# Minibinder design against a Methanobrevibacter ABM domain

A helical phenylalanine marks the binding site on the target, an ABM domain-containing protein from Methanobrevibacter. The site continues past two acidic residues and through a loop into a strand. Every structure and binding outcome here was computed, and none came from experiment.

Target sequence: MIIVLAKIVAKESMKNNIIKESKELIKKTRIEKGCVEYNLYDQLDEDNSLLFVEKWENKDCLTSHLNQVHFTKFGEAIEDYLAKELEISVYSSEPTNL

Starting minibinder: MSVKEAFYAQMQEIMKEYELPKQMDINARYYAKRAAEKHEQGEKSYKVPIRVPWDGERYFRLEFDFETMILIATPITKEEAEAEQ

Predicted complex (target, then binder):
Amino acid sequence: MIIVLAKIVAKESMKNNIIKESKELIKKTRIEKGCVEYNLYDQLDEDNSLLFVEKWENKDCLTSHLNQVHFTKFGEAIEDYLAKELEISVYSSEPTNL
Amino acid sequence: MSVKEAFYAQMQEIMKEYELPKQMDINARYYAKRAAEKHEQGEKSYKVPIRVPWDGERYFRLEFDFETMILIATPITKEEAEAEQ
């Protein structure tokens, strides 16, 4: 299973614009093959920070996602709202028992 | 061709050359916009270290010369990237 954490830092007053653009991305991504989870979170202790938390069955499913039009359209739509580059972390992971 | 357009087009070629994932496209657009802003401010070049967290963590120095309009990507170490921040 692949875990993706993507932190987005918006310019002042632009966070809601990013949230608006993300609705179509989330809707279309959740029906993609191998999408286990695809959620956007607000960071309560930073006013302009959002976090995507993604789970993909495997690397091939994530690669196919990155080629989708709804992904590239989202990137085009938000480029002017960003205060900095996205902070992306990608992990190969397995559920574990404690 | 504008600075933004030239940077972005060459970044797409760099992404093919180094087999960088298409998720970099969002950041490639951001860097292209930053390059255009630096050019408008009268700078001679735009230089930025980048982190690529796929297929092992890799770092590059992007350098765009506004006179030649050429983008060069140089592989660098994590330590070099951190020193150039």

The 85-residue binder met the site mainly through its second helix. Each round mutated three binder residues and was compared with the working design, the best so far. Mutations were carried forward only where stated.

Round 1. Q23Y, Y31F and R58M came first. In the second helix, Q23 lay against target L66, F71 and I88, and Y31 against target E85; R58 had no lasting contact. The set was predicted to strengthen binding and became the working design. Y23 touched target F71 and I88, while F31 stayed on E85. An aromatic ring plausibly suited that hydrophobic patch better than an amide.

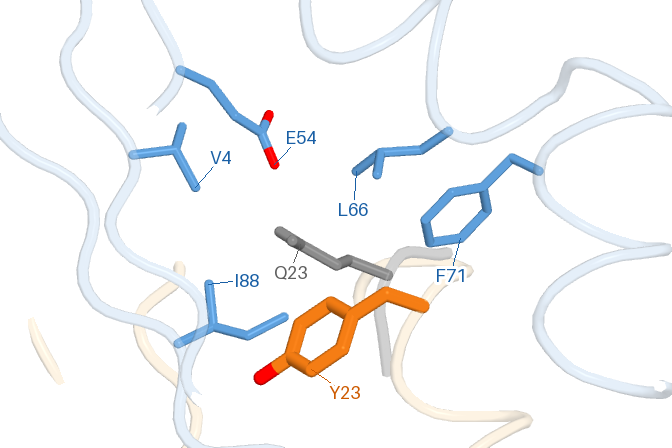
Q23Y near target L66, F71 and I88, with the old side chain gray, the new one orange and target residues blue. Here and below, any dashes link polar atoms that lie close in one sampled model; the text goes by what most predictions agree on, which may be fewer bonds.

Round 2. Y8F and K47R changed residues without steady target contacts, and P53A changed a loop proline resting on target I88. The modelled interface improved, and all three were kept. A53 still touched I88, and binder R29 lost its salt bridge to target E79. The contacts did not explain the gain.

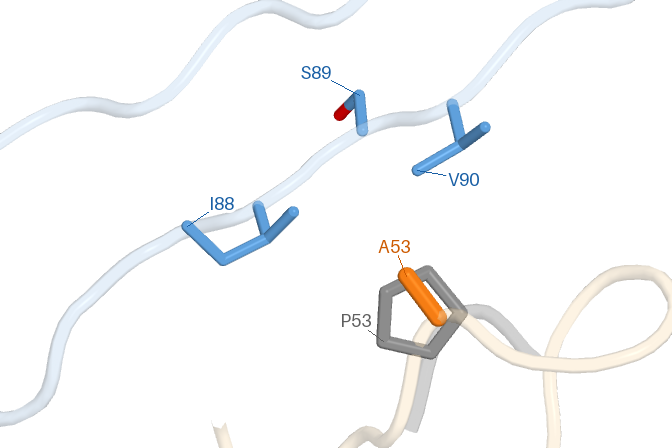
P53A beside target I88, S89 and V90.

Round 3. Q12E, away from the interface, accompanied Y30F and F31Y. Y30 lay along target A83, K84 and E85, hydrogen-bonding to the A83 backbone; F31 touched E85. Predicted binding was essentially unchanged. F30 lacked the hydrogen bond but added target L82, perhaps an even trade, and Y31 stayed on E85.

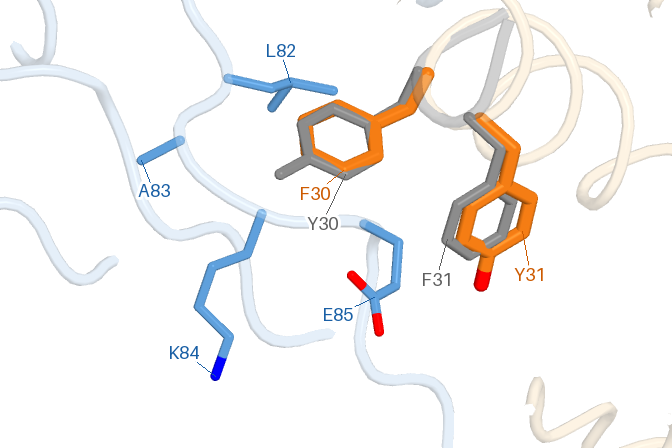
Y30F and F31Y along target L82 to E85.

Round 4. F31Y, V48T and A53P altered the contact with target E85, a noncontacting strand position and the contact with target I88, respectively. Together they were predicted to impair binding. Both contacts persisted. Read alongside round 2, this hinted that alanine suited the loop better than rigid proline, although neither round isolated it.

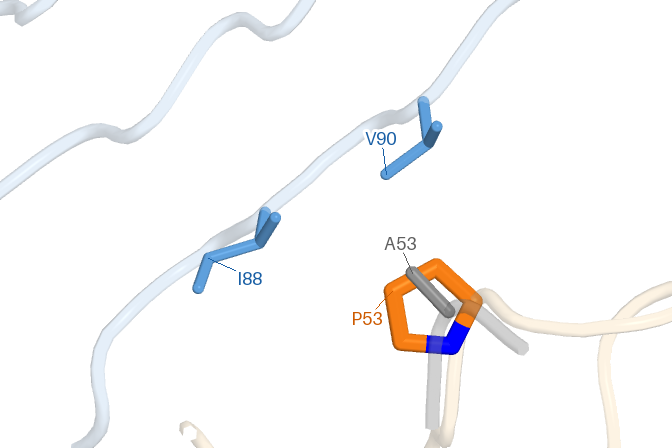
A53P next to target I88 and V90.

Round 5. K4L replaced a first-helix lysine paired with target E79, V48T a noncontacting valine, and W54F a loop tryptophan touching target K59. This combination was predicted to strengthen binding and entered the working design. None of the new residues made steady target contact. Binder K33, however, gained a salt bridge to E79 and no longer lay near target K11, a possible electrostatic benefit.

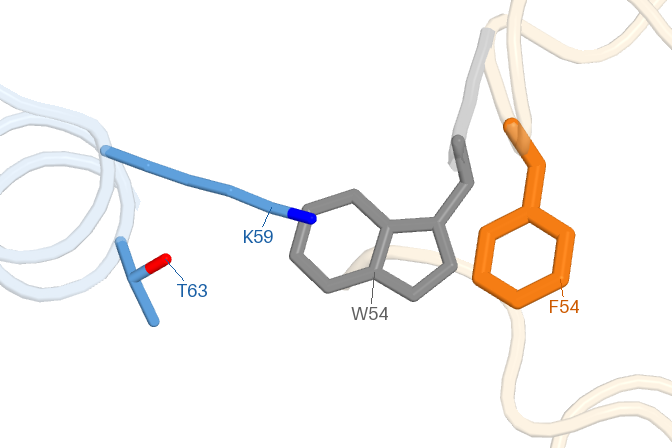
W54F with target K59 and T63.

Round 6. Y23V, N27Y and A53I were combined. Y23 covered target F71 and I88, N27 touched target E85 and L86 and hydrogen-bonded to the L86 backbone, and A53 met I88. The modelled interface deteriorated sharply, with no reliable placement of the binder. Losing the asparagine's amide or crowding the strand could have been responsible.

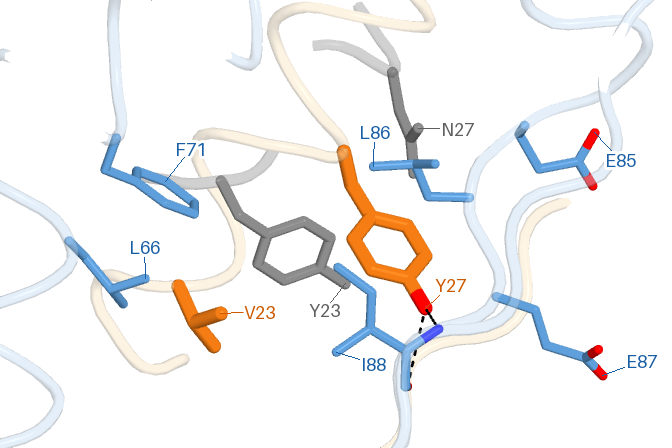
N27Y and Y23V near target F71, E85, L86 and I88.

Round 7. Y23I and Y30V replaced the tyrosines on target F71 and I88 and on the L82–E85 loop, while I50S replaced a strand residue grazing target E85. Binding was predicted to weaken greatly. I23 kept both partners, but V30 reached only L82 and K84, and binder R51 lost its hydrogen bond to the I88 backbone. Valine was probably too short to span the loop.

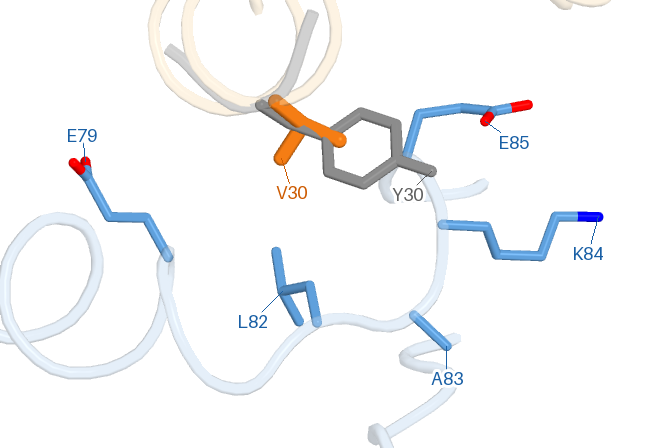
Y30V against target L82 to E85.

Round 8. E17K changed a noncontacting first-helix residue, Y23F the ring on target F71 and I88, and F31Y the ring on target E85. The trio was predicted to impair binding severely. Yet F23 added target L66 and Y31 hydrogen-bonded to E85, although binder A53 left I88. These contacts offered little explanation for so large a decline.

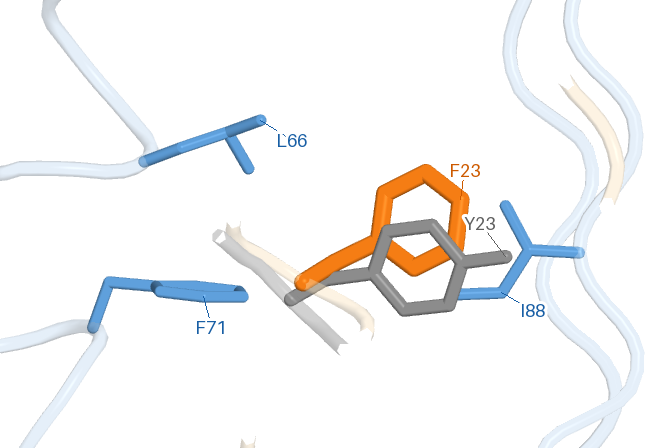
Y23F among target L66, F71 and I88.

Round 9. Y23H and A53S changed the residues flanking target I88, and K33Q a helix lysine salt-bridged to target E79 and D80. The modelled interface deteriorated markedly. H23 kept target F71 and I88, S53 only brushed the strand, and Q33 made a hydrogen bond to D80. Losing positive charge beside two carboxylates was a plausible cost.

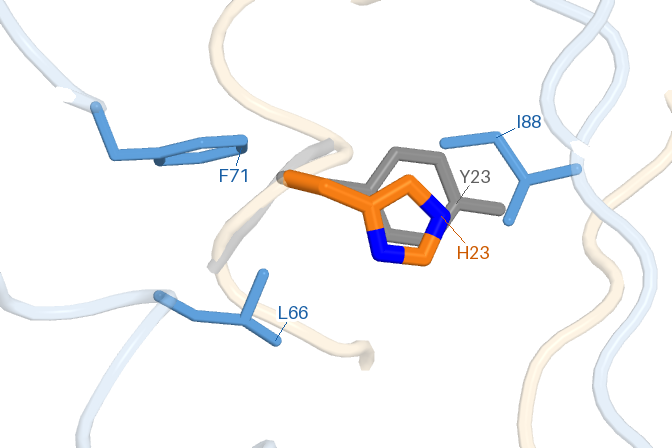
Y23H facing target L66, F71 and I88.

Round 10. Y23V, at target F71 and I88, joined R29K and K33R. R29 was by now paired with target E79 again, and K33 with E79 and D80. The mutations were predicted to weaken binding substantially. V23 touched target L66, F71 and I88, and K29 held E79, but R33 bridged only D80. Binder I26 lost F71 and A53 lost I88, suggesting that preserving charge could not make up for altered packing.

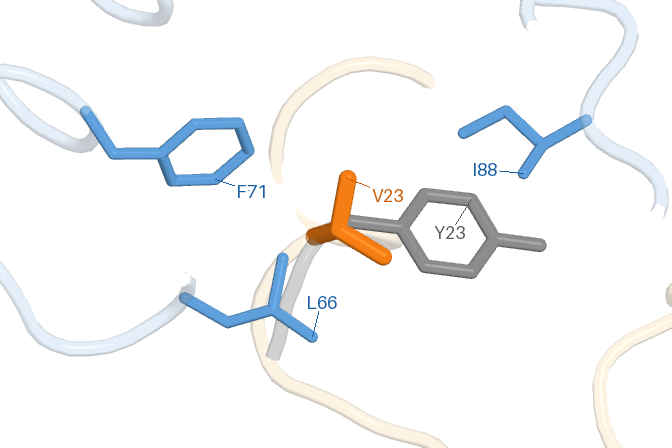
Y23V with target L66, F71 and I88.

Round 11. I26L, F31L and K33E all lay in the second helix. I26 sat on target F71, G75 and L86, F31 on E85, and K33 on the E79–D80 pair. They were predicted to impair binding heavily, and no dependable bound arrangement emerged. A glutamate facing two acidic residues would likely have been repelled.

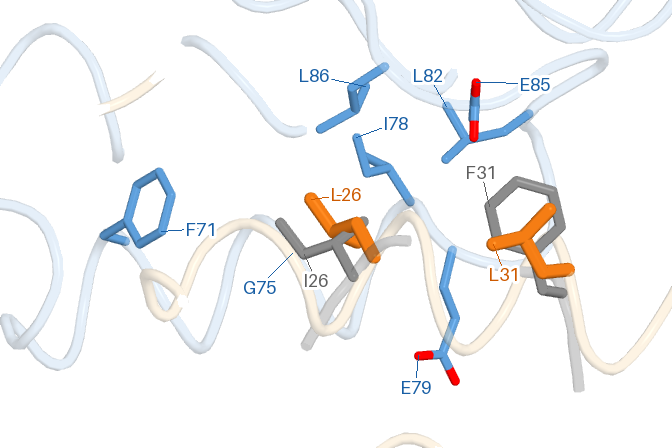
I26L and F31L near target F71, G75, E85 and L86.

Round 12. Y23Q, N27M and A53L changed the residues on target F71 and I88, the L86 backbone, and I88, respectively. The modelled interface deteriorated drastically, leaving the binder's position uncertain. The starting design had accommodated Q23, so suspicion fell more on methionine's inability to replace the amide hydrogen bond, or on leucine's bulk.

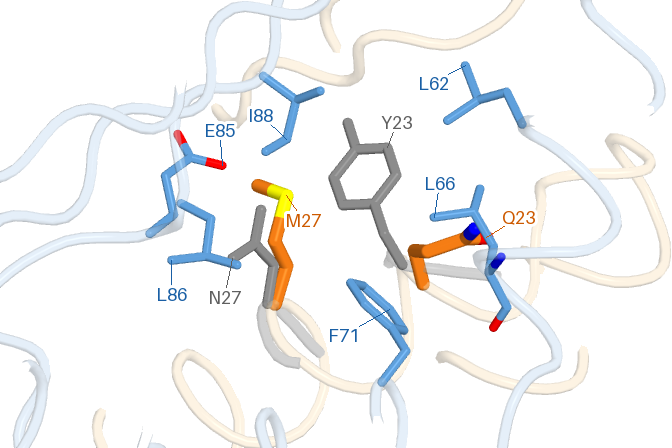
Y23Q and N27M, overlaid on the working design's pose, near target F71, L86 and I88.

Round 13. Y23N replaced the ring on target F71 and I88, while R29E and K33R changed the partners of target E79 and D80. Binding was predicted to weaken sharply, with no trustworthy complex. Charge reversal beside E79 and a small polar residue on the hydrophobic patch were both plausible causes.

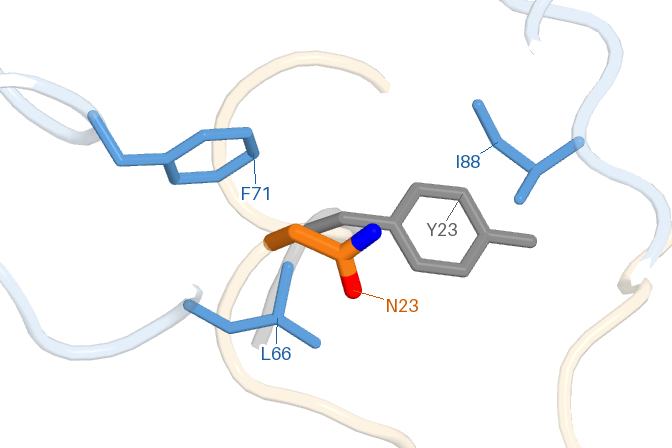
Y23N, overlaid on the working design's pose, beside target L66, F71 and I88.

Round 14. I26L, R29V and Y30R altered the contacts with target F71, G75 and L86, with E79, and with the L82–E85 loop. The set was predicted to impair binding greatly. L26 missed F71, and V29 touched E79 without a salt bridge. R30 hydrogen-bonded to the L82 and A83 backbone, which apparently did not compensate.

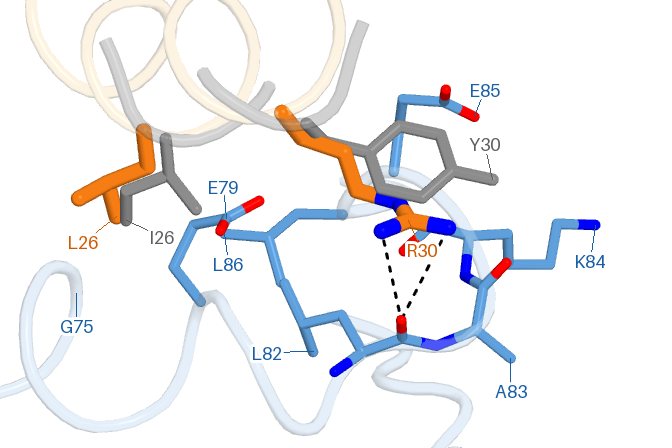
Y30R and I26L near target G75, L82, A83 and L86.

Round 15. Y23F and I26V changed both residues on target F71, and Y30R the tyrosine along the target loop. The modelled interface deteriorated severely, and the binder could not be placed with confidence. Shortening residue 26 while removing the ring at 30 may have left too little packing.

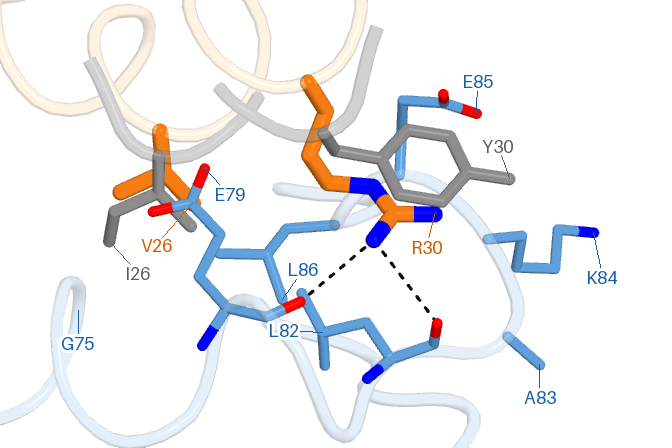
Y30R and I26V beside target G75 and L82 to L86.

Round 16. K22I changed a helix lysine skimming target L66 and N67, Y30R the tyrosine on the target loop, and A53L the alanine on target I88. They were predicted to weaken binding considerably. The binder shifted: R30 formed a salt bridge with target E85, L53 met target E87, and binder Y23 and I26 both left F71. The new polar contacts seemingly came at the expense of hydrophobic ones.

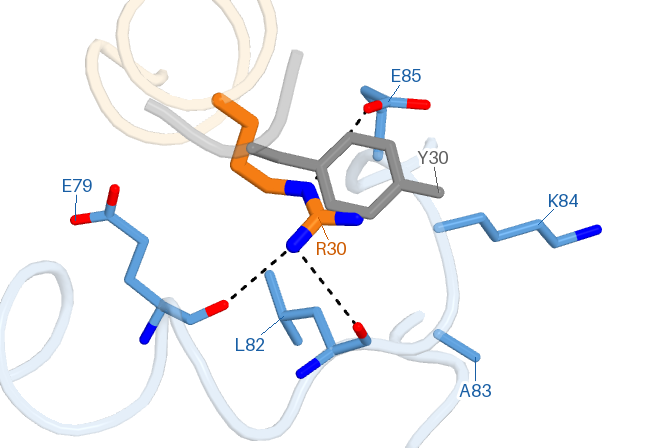
Y30R with target E79, L82, K84 and E85.

Round 17. K22L, I26A and F31Y altered the light contact with target L66 and N67, the packing on F71, G75 and L86, and the contact with E85. A large weakening of binding was predicted. L22 remained peripheral and Y31 hydrogen-bonded to E85, but A26 only grazed L86. Alanine probably left a gap over G75, which has no side chain to fill it.

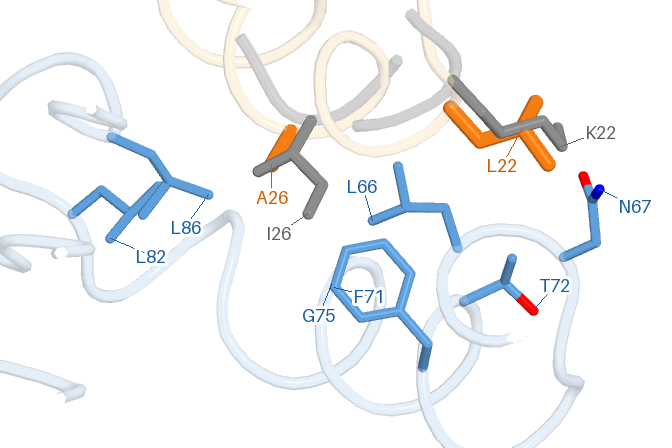
I26A and K22L near target L66, N67, F71, G75 and L86.

Round 18. K33N replaced the partner of target E79 and D80, I50T the residue brushing E85, and R51H a strand arginine hydrogen-bonded to target S89 and the I88 backbone. The modelled interface deteriorated steeply, with no credible binding geometry. Polar anchors on both sides of the site may have been lost together.

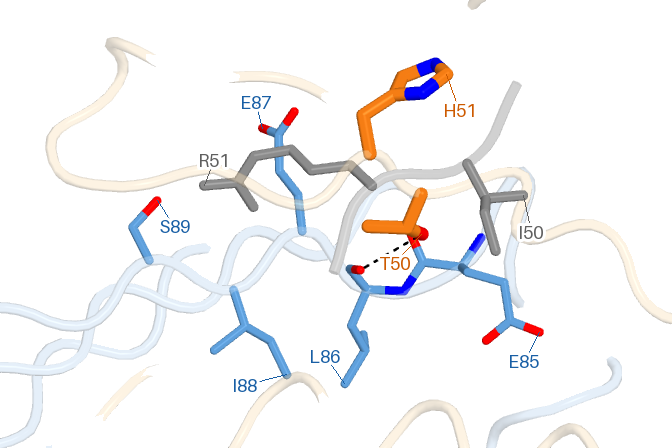
R51H and I50T along target E85 to S89.

The best design came from round 5 and was predicted to bind far better than the start, with a confidently modelled interface. It carried K4L, Y8F, Q23Y, Y31F, K47R, V48T, P53A, W54F and R58M.

Final minibinder: MSVLEAFFAQMQEIMKEYELPKYMDINARYFAKRAAEKHEQGEKSYRTPIRVAFDGEMYFRLEFDFETMILIATPITKEEAEAEQ

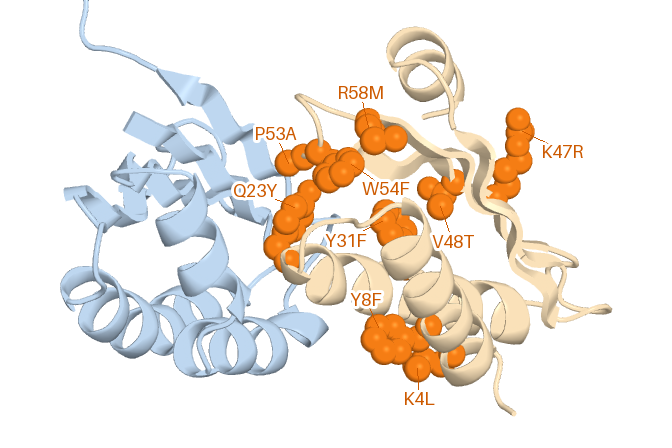
The final complex, with the target pale blue, the binder pale orange and side chains that differ from the start as orange spheres.

Because mutations came in threes, individual preferences remained inferences. The predictions favored tyrosine at binder position 23 over target F71 and I88, and isoleucine at 26 across F71, G75 and L86. Along the target loop they favored asparagine at 27 for the L86 backbone, an aromatic ring at 30 spanning L82 to E85, and phenylalanine at 31 on E85. Binder R29 and K33 supplied positive charge for target E79 and D80, while R51 and a small alanine at 53 met the target strand.

The predictions disfavored sets that put acidic or neutral residues at 29 or 33, bulk at 53, or valine or arginine at 30. They also disfavored every set that replaced binder Y23, I26, N27 or R51, even when the substitution was conservative.